The surface this nanobody covers, on a lysozyme inhibitor from Rhodobacterales, is made of several β-strands and the loops beside them. The strands present aromatic and aliphatic side chains among a few charged ones, while the loops add polar groups and exposed backbone.

Target sequence: MIRSVLICGLMLGAEAAQADIKSADVKMAEYICDRDVRLSVVYINSDGPEAFAVMQIEGRLVALETVRSGSGALYAEIGKNDTGYNWFTKGDEALLGHGNTEGTTILPGCHTAG

Starting nanobody: QVQLVETGGGLVQAGGSLRLSCAASGNISGVFQTGWYRQAPGKQRELVAAITTKGFERYADSVQGRFTISRDNAKNAVYLQMNSLTPEDTAVYFCNALRSTGPGLFDIKSYWGQGTQVTVSS

In silico complex, binder last:
Amino acid sequence: MIRSVLICGLMLGAEAAQADIKSADVKMAEYICDRDVRLSVVYINSDGPEAFAVMQIEGRLVALETVRSGSGALYAEIGKNDTGYNWFTKGDEALLGHGNTEGTTILPGCHTAG
Amino acid sequence: QVQLVETGGGLVQAGGSLRLSCAASGNISGVFQTGWYRQAPGKQRELVAAITTKGFERYADSVQGRFTISRDNAKNAVYLQMNSLTPEDTAVYFCNALRSTGPGLFDIKSYWGQGTQVTVSS
Repeated sequence: MIRSVLICGLMLGAEAAQADIKSADVKMAEYICDRDVRLSVVYINSDGPEAFAVMQIEGRLVALETVRSGSGALYAEIGKNDTGYNWFTKGDEALLGHGNTEGTTILPGCHTAG
Repeated sequence: QVQLVETGGGLVQAGGSLRLSCAASGNISGVFQTGWYRQAPGKQRELVAAITTKGFERYADSVQGRFTISRDNAKNAVYLQMNSLTPEDTAVYFCNALRSTGPGLFDIKSYWGQGTQVTVSS
């Protein structure tokens, strides 16, 4: 029975020490875009160079990862390279593209809603 | 129908500058973005810079800090100021416009100019 008490105590302590995921690593943003389109975005940041975004577009969850950008942040749909959605942000502004990440915009004028 | 006419291309020495102009005419209602693409021999067409009608600008990594896009709403014109040019900037530069054609996310039509040659000699 001593081992059972130690396992319970270690599990509580270890779980607290092992649970290093914080709400600060995940942020939600709401955008209002042209044509009154609303987009919800979850930004996921790690301590590495990569960051991710998840957004719902046309009834489908779309996962995106950062790619190199000359200005602002560019996220490209994972596994699609130049053929999927892309999300370009700069401060509180953003736009949604599709296809080549080189500027095929489909939804401009996105701004954070608060 | 949108017509796009590019001007300002030419031959320039490395380190020099050029200013490209793109004038839009025709049914420009619903145009929400105008920009510049370029295509060098043997390469795919790539974005250089784009600007939305609300002023949101984008640039390719290779031109950031050297090129500036701007627009004149009264003239329906978009400009590309190209500074510190290098031979790697040699390409045909195309004006592009995106026009919304309906309420759907993909109700968009793309229009292209005929292109203007930019040649940067070393």

Residues are numbered sequentially along each chain, not by an antibody scheme. Every structure here is a model, and every gain or loss in binding is computed, not measured. Each variant carries mutations in the template, the best design so far, and is compared with it.

## Variant 1: F56Y

With F56Y in CDR2, predicted affinity falls. The template's Phe56 rests against the target's Phe88, Leu95, Lys90 and Glu93. Tyrosine adds a hydroxyl, which may be hard to accommodate in this partly greasy site, though the variant's pose is too uncertain to show it.

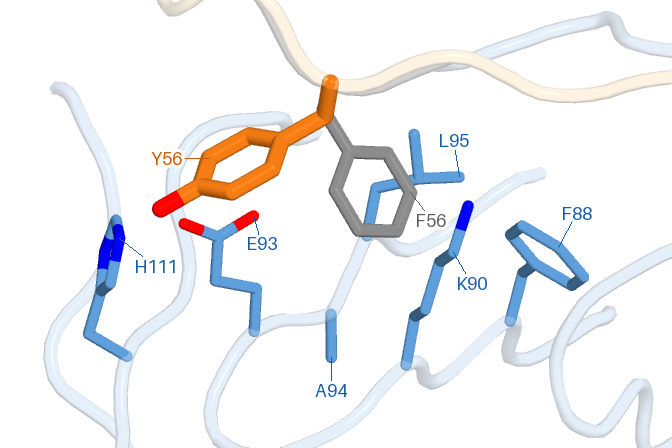
F56Y laid onto the template's pose near target Phe88, Lys90, Glu93 and Leu95, with the old side chain gray, the new one orange and target residues blue. Each close-up shows one of several predicted models, with close polar atoms joined by dashes; the text counts only contacts that most of the models share.

## Variant 2: L105Y

L105Y in CDR3 sends computed binding sharply down. The binder's Leu105 nestles against target Glu58, Ile106 and Leu107, whereas the tyrosine variant cannot be placed reliably. A long, rigid ring probably fits poorly where a branched aliphatic side chain sits.

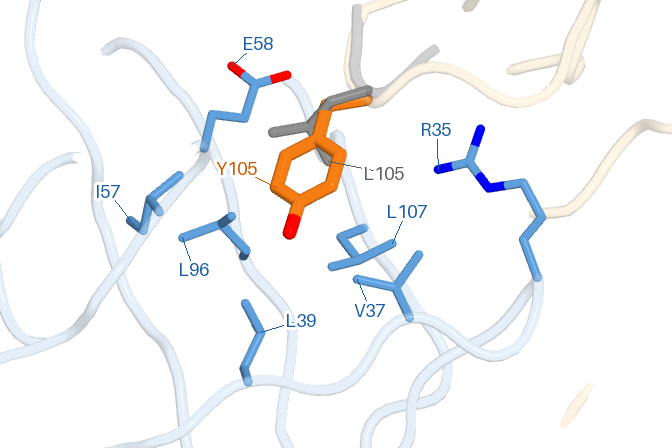
L105Y with target Arg35, Glu58, Leu96 and Leu107.

## Variant 3: F32Y and R99K

Pairing F32Y in CDR1 with R99K in CDR3 weakens the modelled interaction. The binder's Phe32 lies against target Thr105 and Pro108, while its Arg99 has no lasting contact. That makes the new hydroxyl the more obvious suspect, but the variant has no dependable pose, and either mutation could be responsible.

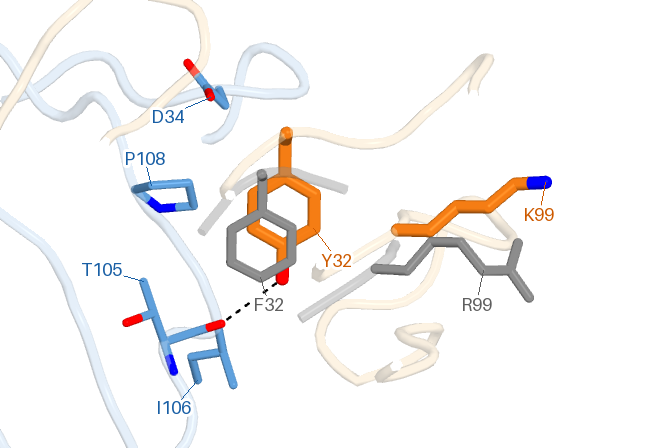
F32Y and R99K with target Asp34, Thr105, Ile106 and Pro108.

## Variant 4: Y59W and F106Q

The variant combining Y59W in CDR2 and F106Q in CDR3 ranks far worse. In the template, Tyr59 only grazes target Ser71, but Phe106 sits against target Tyr85, His98 and Ile106. Replacing that ring with a polar amide plausibly costs hydrophobic packing. The bulky tryptophan may also contribute, and the model is too unsure of the complex to separate them.

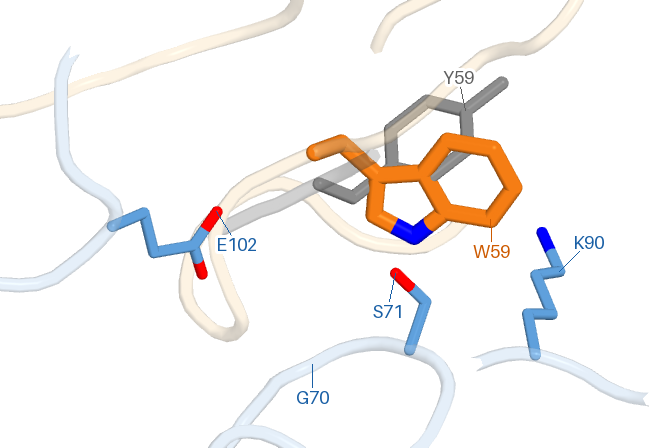
Y59W with target Gly70, Ser71, Lys90 and Glu102.

## Variant 5: K54H, F56Y, G102R and I108M

When K54H and F56Y in CDR2 join G102R and I108M in CDR3, predicted affinity drops steeply. No trustworthy pose emerges. The template's Lys54 forms a salt bridge with target Asp34, which a mostly neutral histidine would struggle to keep. Its Gly102 brushes target Arg35, so an arginine there might be repelled, and its Ile108 leans on target Ile106. F56Y alone costs less, suggesting that at least one of the other mutations adds to the loss.

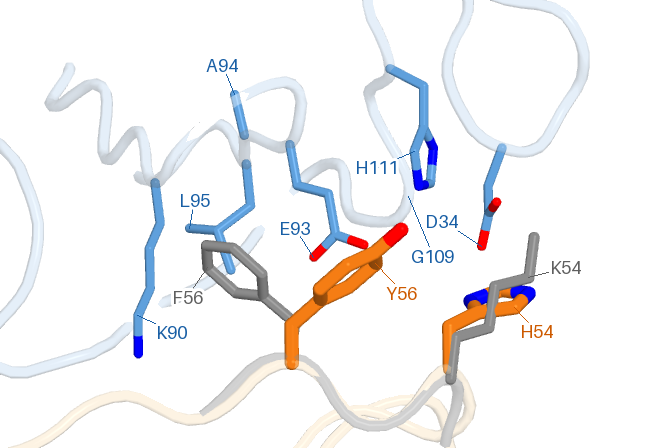
F56Y and K54H laid onto the template's pose near target Asp34, Lys90, Glu93 and Leu95.

## Variant 6: Y59F and P103A

Computed binding goes down with Y59F in CDR2 and P103A in CDR3. The original residues only skim the target, Tyr59 at Ser71 and Pro103 at Arg35, and the variant's placement is uncertain, so contacts do not explain the result. Losing proline could loosen CDR3, but that is conjecture.

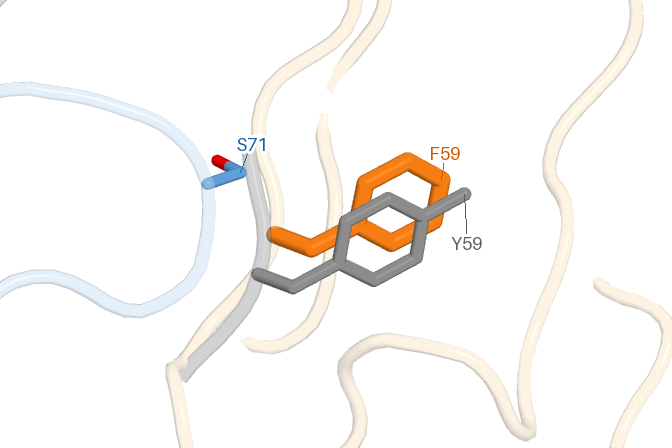
Y59F beside target Ser71.

## Variant 7: R58Y

R58Y in CDR2 makes the modelled interaction much weaker. The binder's Arg58 stretches across target Phe88 and Leu95 and hydrogen-bonds to target Thr105 and the backbone of Gly103. The variant yields no reliable pose. A stiff, broad ring may be unable to follow the path of arginine's flexible chain, and would probably give up those bonds too.

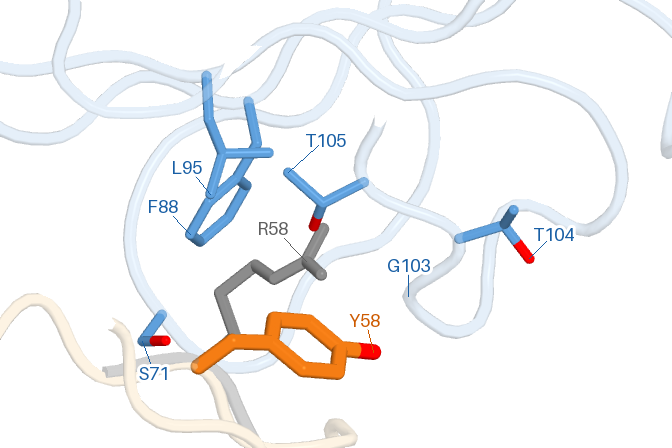
R58Y laid onto the template's pose near target Phe88, Leu95, Gly103 and Thr105.

## Variant 8: F106G

After F106G in CDR3, the design ranks far worse. Glycine removes the side chain that meets target Tyr85, His98 and Ile106, and the model no longer settles on a pose. This lone mutation shows how much the prediction depends on the binder's Phe106, probably for its packing, although glycine also makes a loop floppier.

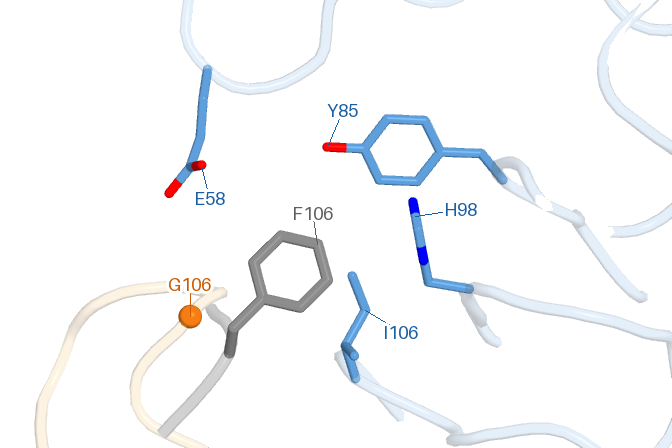
F106G with target Glu58, Tyr85, His98 and Ile106.

## Variant 9: K54R and I108V

Predicted affinity rises with K54R in CDR2 and I108V in CDR3. The binder's Arg54 keeps the salt bridge to target Asp34, and its guanidinium may meet the carboxylate more favorably than lysine's amine. Its Val108 makes only light contact with target Thr104, Thr105 and Ile106, where isoleucine pressed against Ile106. Neither mutation can be credited alone, and both enter the template.

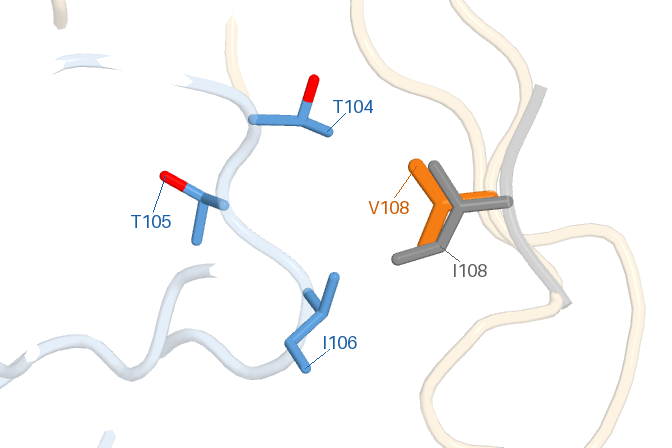
I108V with target Thr104, Thr105 and Ile106.

## Variant 10: F56R

F56R in CDR2 lowers computed binding by a large margin. The template's Phe56 covers target Phe88 and Leu95 alongside Lys90 and Glu93, while the arginine variant lacks a convincing pose. The glutamate might look like a salt-bridge partner, but a positive charge close to the lysine and two hydrophobic side chains appears to be a poor trade.

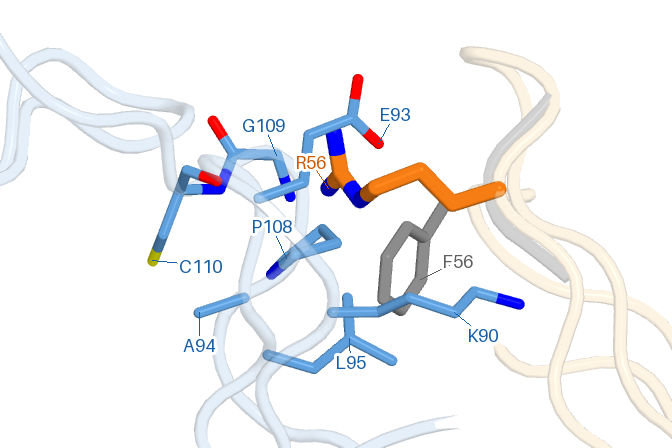
F56R laid onto the template's pose near target Lys90, Glu93, Ala94 and Leu95.

## Variant 11: F56L

With F56L in CDR2, the modelled interaction gets stronger. Leucine retains phenylalanine's contacts with target Phe88, Lys90, Glu93 and Leu95. Elsewhere, the binder's Thr52 gains contact with target Leu95, its Asp61 meets target Gly70, and its Tyr37 hydrogen-bonds to the backbone of target Gly103.

A smaller nonpolar side chain may let the surfaces settle closer, which also fits the losses with the larger, more polar tyrosine and arginine. This variant becomes the template.

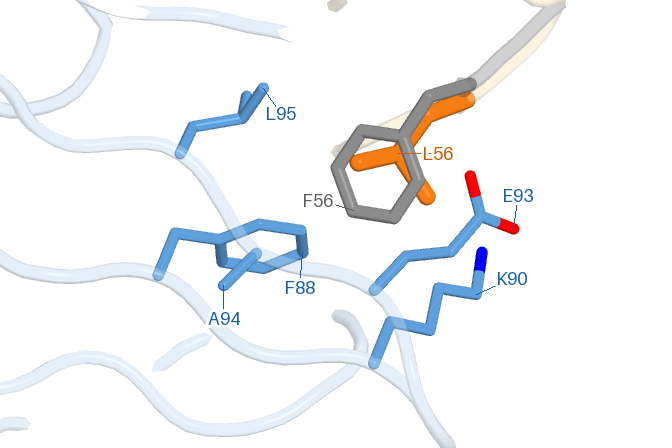
F56L with target Phe88, Lys90, Glu93, Ala94 and Leu95.

## Variant 12: F32L, T52H, L98A and P103N

Combining F32L in CDR1, T52H in CDR2, and L98A and P103N in CDR3 brings a large fall in predicted affinity. The template's Phe32 and Leu98 both lie against target Thr105, with Phe32 also reaching Pro108, and both are shortened. Histidine could crowd target Leu95, which Thr52 touches. Asparagine may relax the loop at Pro103, whose backbone now hydrogen-bonds to target Arg35. With the pose in doubt, no single cause stands out.

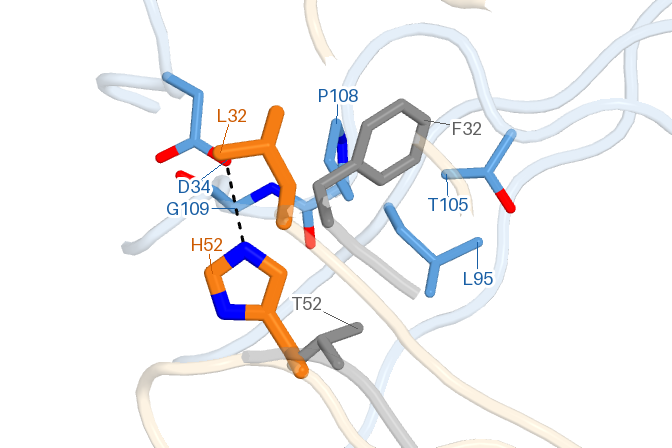
T52H and F32L with target Asp34, Leu95, Thr105 and Pro108.

## Variant 13: R58L and Y59N

R58L and Y59N, both in CDR2, leave computed binding about level. In this template Arg58 contacts only target Phe88, and leucine reaches Leu95 as well. The binder's Asn59 keeps a backbone-to-backbone hydrogen bond with target Gly70 but loses the bond Tyr59's backbone makes to target Ser71. Meanwhile, binder Tyr37 gains a bond to the backbone of target Glu102, and binder Asp61 loses its packing against Gly70.

Gains and losses may cancel. Position 58 seems to tolerate an aliphatic side chain better than a ring, and the template stays as it is.

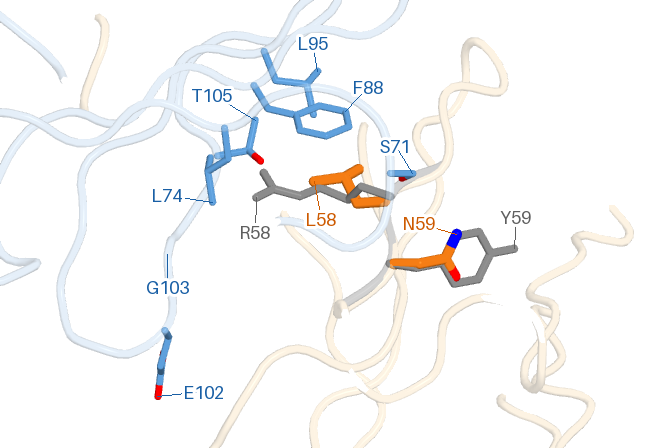
R58L and Y59N with target Ser71, Phe88, Leu95 and Glu102.

## Variant 14: Y59D, S100Y, G104R and K109E

The variant with Y59D in CDR2 and S100Y, G104R and K109E in CDR3 ranks better. The binder's Asp59 keeps the backbone pairing with target Gly70, and its side chain now hydrogen-bonds to the backbone of target Ser71. Where Ser100 had no stable contact, Tyr100 hydrogen-bonds to target Asp34 and lies against Asp34, Arg35 and Pro108. Arg104 preserves glycine's backbone bond to target Arg35, and binder position 109 still has no persistent partner.

The binder's Leu56 also reaches target Ala94, while its Thr52 and Asp61 lose their packing against target Leu95 and Gly70, respectively. Asp59 and Tyr100 offer likely explanations, but this comparison cannot apportion the gain. All four mutations are carried forward.

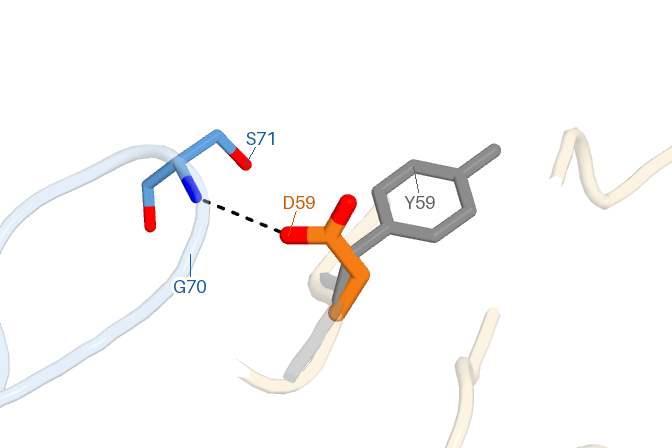
Y59D with target Gly70 and Ser71.

## Variant 15: D59Y

On reverting CDR2 with D59Y, predicted affinity falls. Tyrosine bonds to target Ser71 through its own backbone, but both aspartate's side-chain bond and the backbone pairing with target Gly70 disappear. Renewed contact between binder Asp61 and Gly70 does not make up for it. This isolates a benefit of Asp59 in this template, probably because a short carboxylate is well placed to accept a hydrogen bond from the loop's backbone.

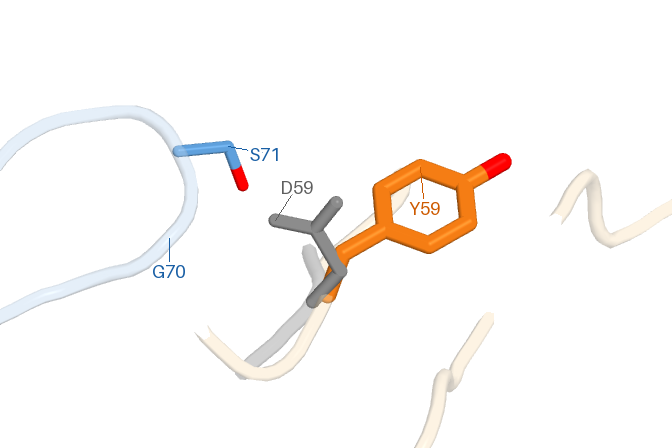
D59Y with target Gly70 and Ser71.

## Variant 16: F106L

F106L in CDR3 leaves the modelled interaction far weaker. Leucine still meets target His98 and Ile106 but no longer reaches Tyr85. The binder's Tyr100 also loses its packing against target Asp34, although its Thr52 regains target Leu95. Together with the glycine and glutamine variants, this suggests that the site needs the reach and flat face of an aromatic ring, and that hydrophobicity alone is not enough.

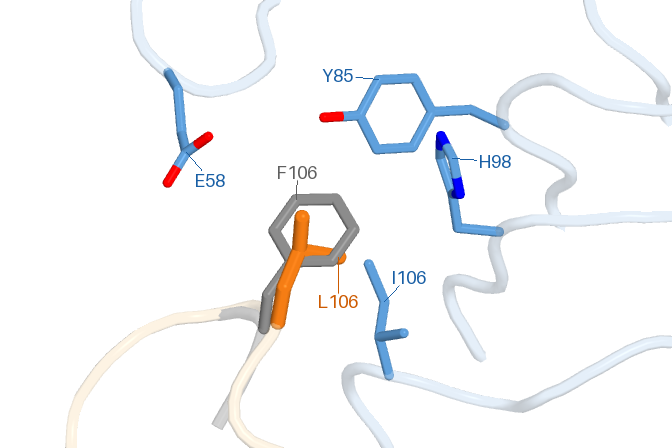
F106L with target Glu58, Tyr85, His98 and Ile106.

## What this target wants from a binder

The best design overall is variant 14, carrying K54R, F56L, Y59D, S100Y, G104R, I108V and K109E. It ranks far above the starting nanobody in predicted binding, and its interface is modelled with confidence.

Final nanobody: QVQLVETGGGLVQAGGSLRLSCAASGNISGVFQTGWYRQAPGKQRELVAAITTRGLERDADSVQGRFTISRDNAKNAVYLQMNSLTPEDTAVYFCNALRYTGPRLFDVESYWGQGTQVTVSS

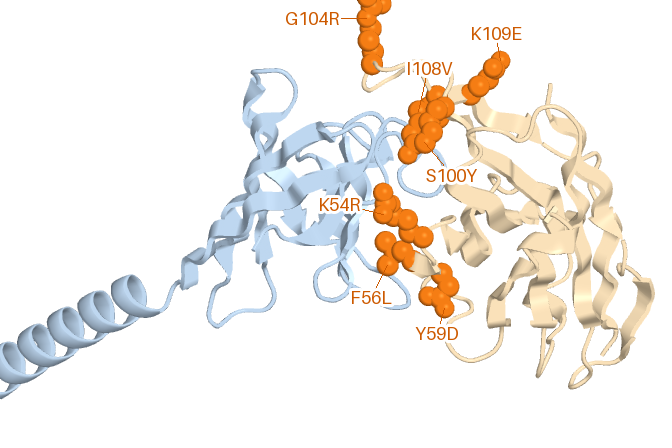
The final complex, with the target pale blue, the binder pale orange and side chains that differ from the start as orange spheres.

The predictions favor hydrophobic side chains matched in shape to each site. In CDR3, that means Phe106 against target Tyr85, His98 and Ile106, and Leu105 against target Glu58, Leu96, Ile106 and Leu107. In CDR2, it means a compact Leu56 over target Phe88 and Leu95, with arginine or possibly leucine at 58. The binder's Phe32 and Leu98 cover target Thr105, though neither is tested alone.

Around this core, the models favor Asp59 for the target's Gly70–Ser71 backbone. The best design also engages target Asp34 with Arg54 and Tyr100, each introduced alongside other mutations, and keeps a salt bridge from framework Asp61 to target Arg68.

The predictions argue against shrinking the binder's Phe106, placing tyrosine at binder position 58 or 105, or putting a larger, polar or charged side chain at 56.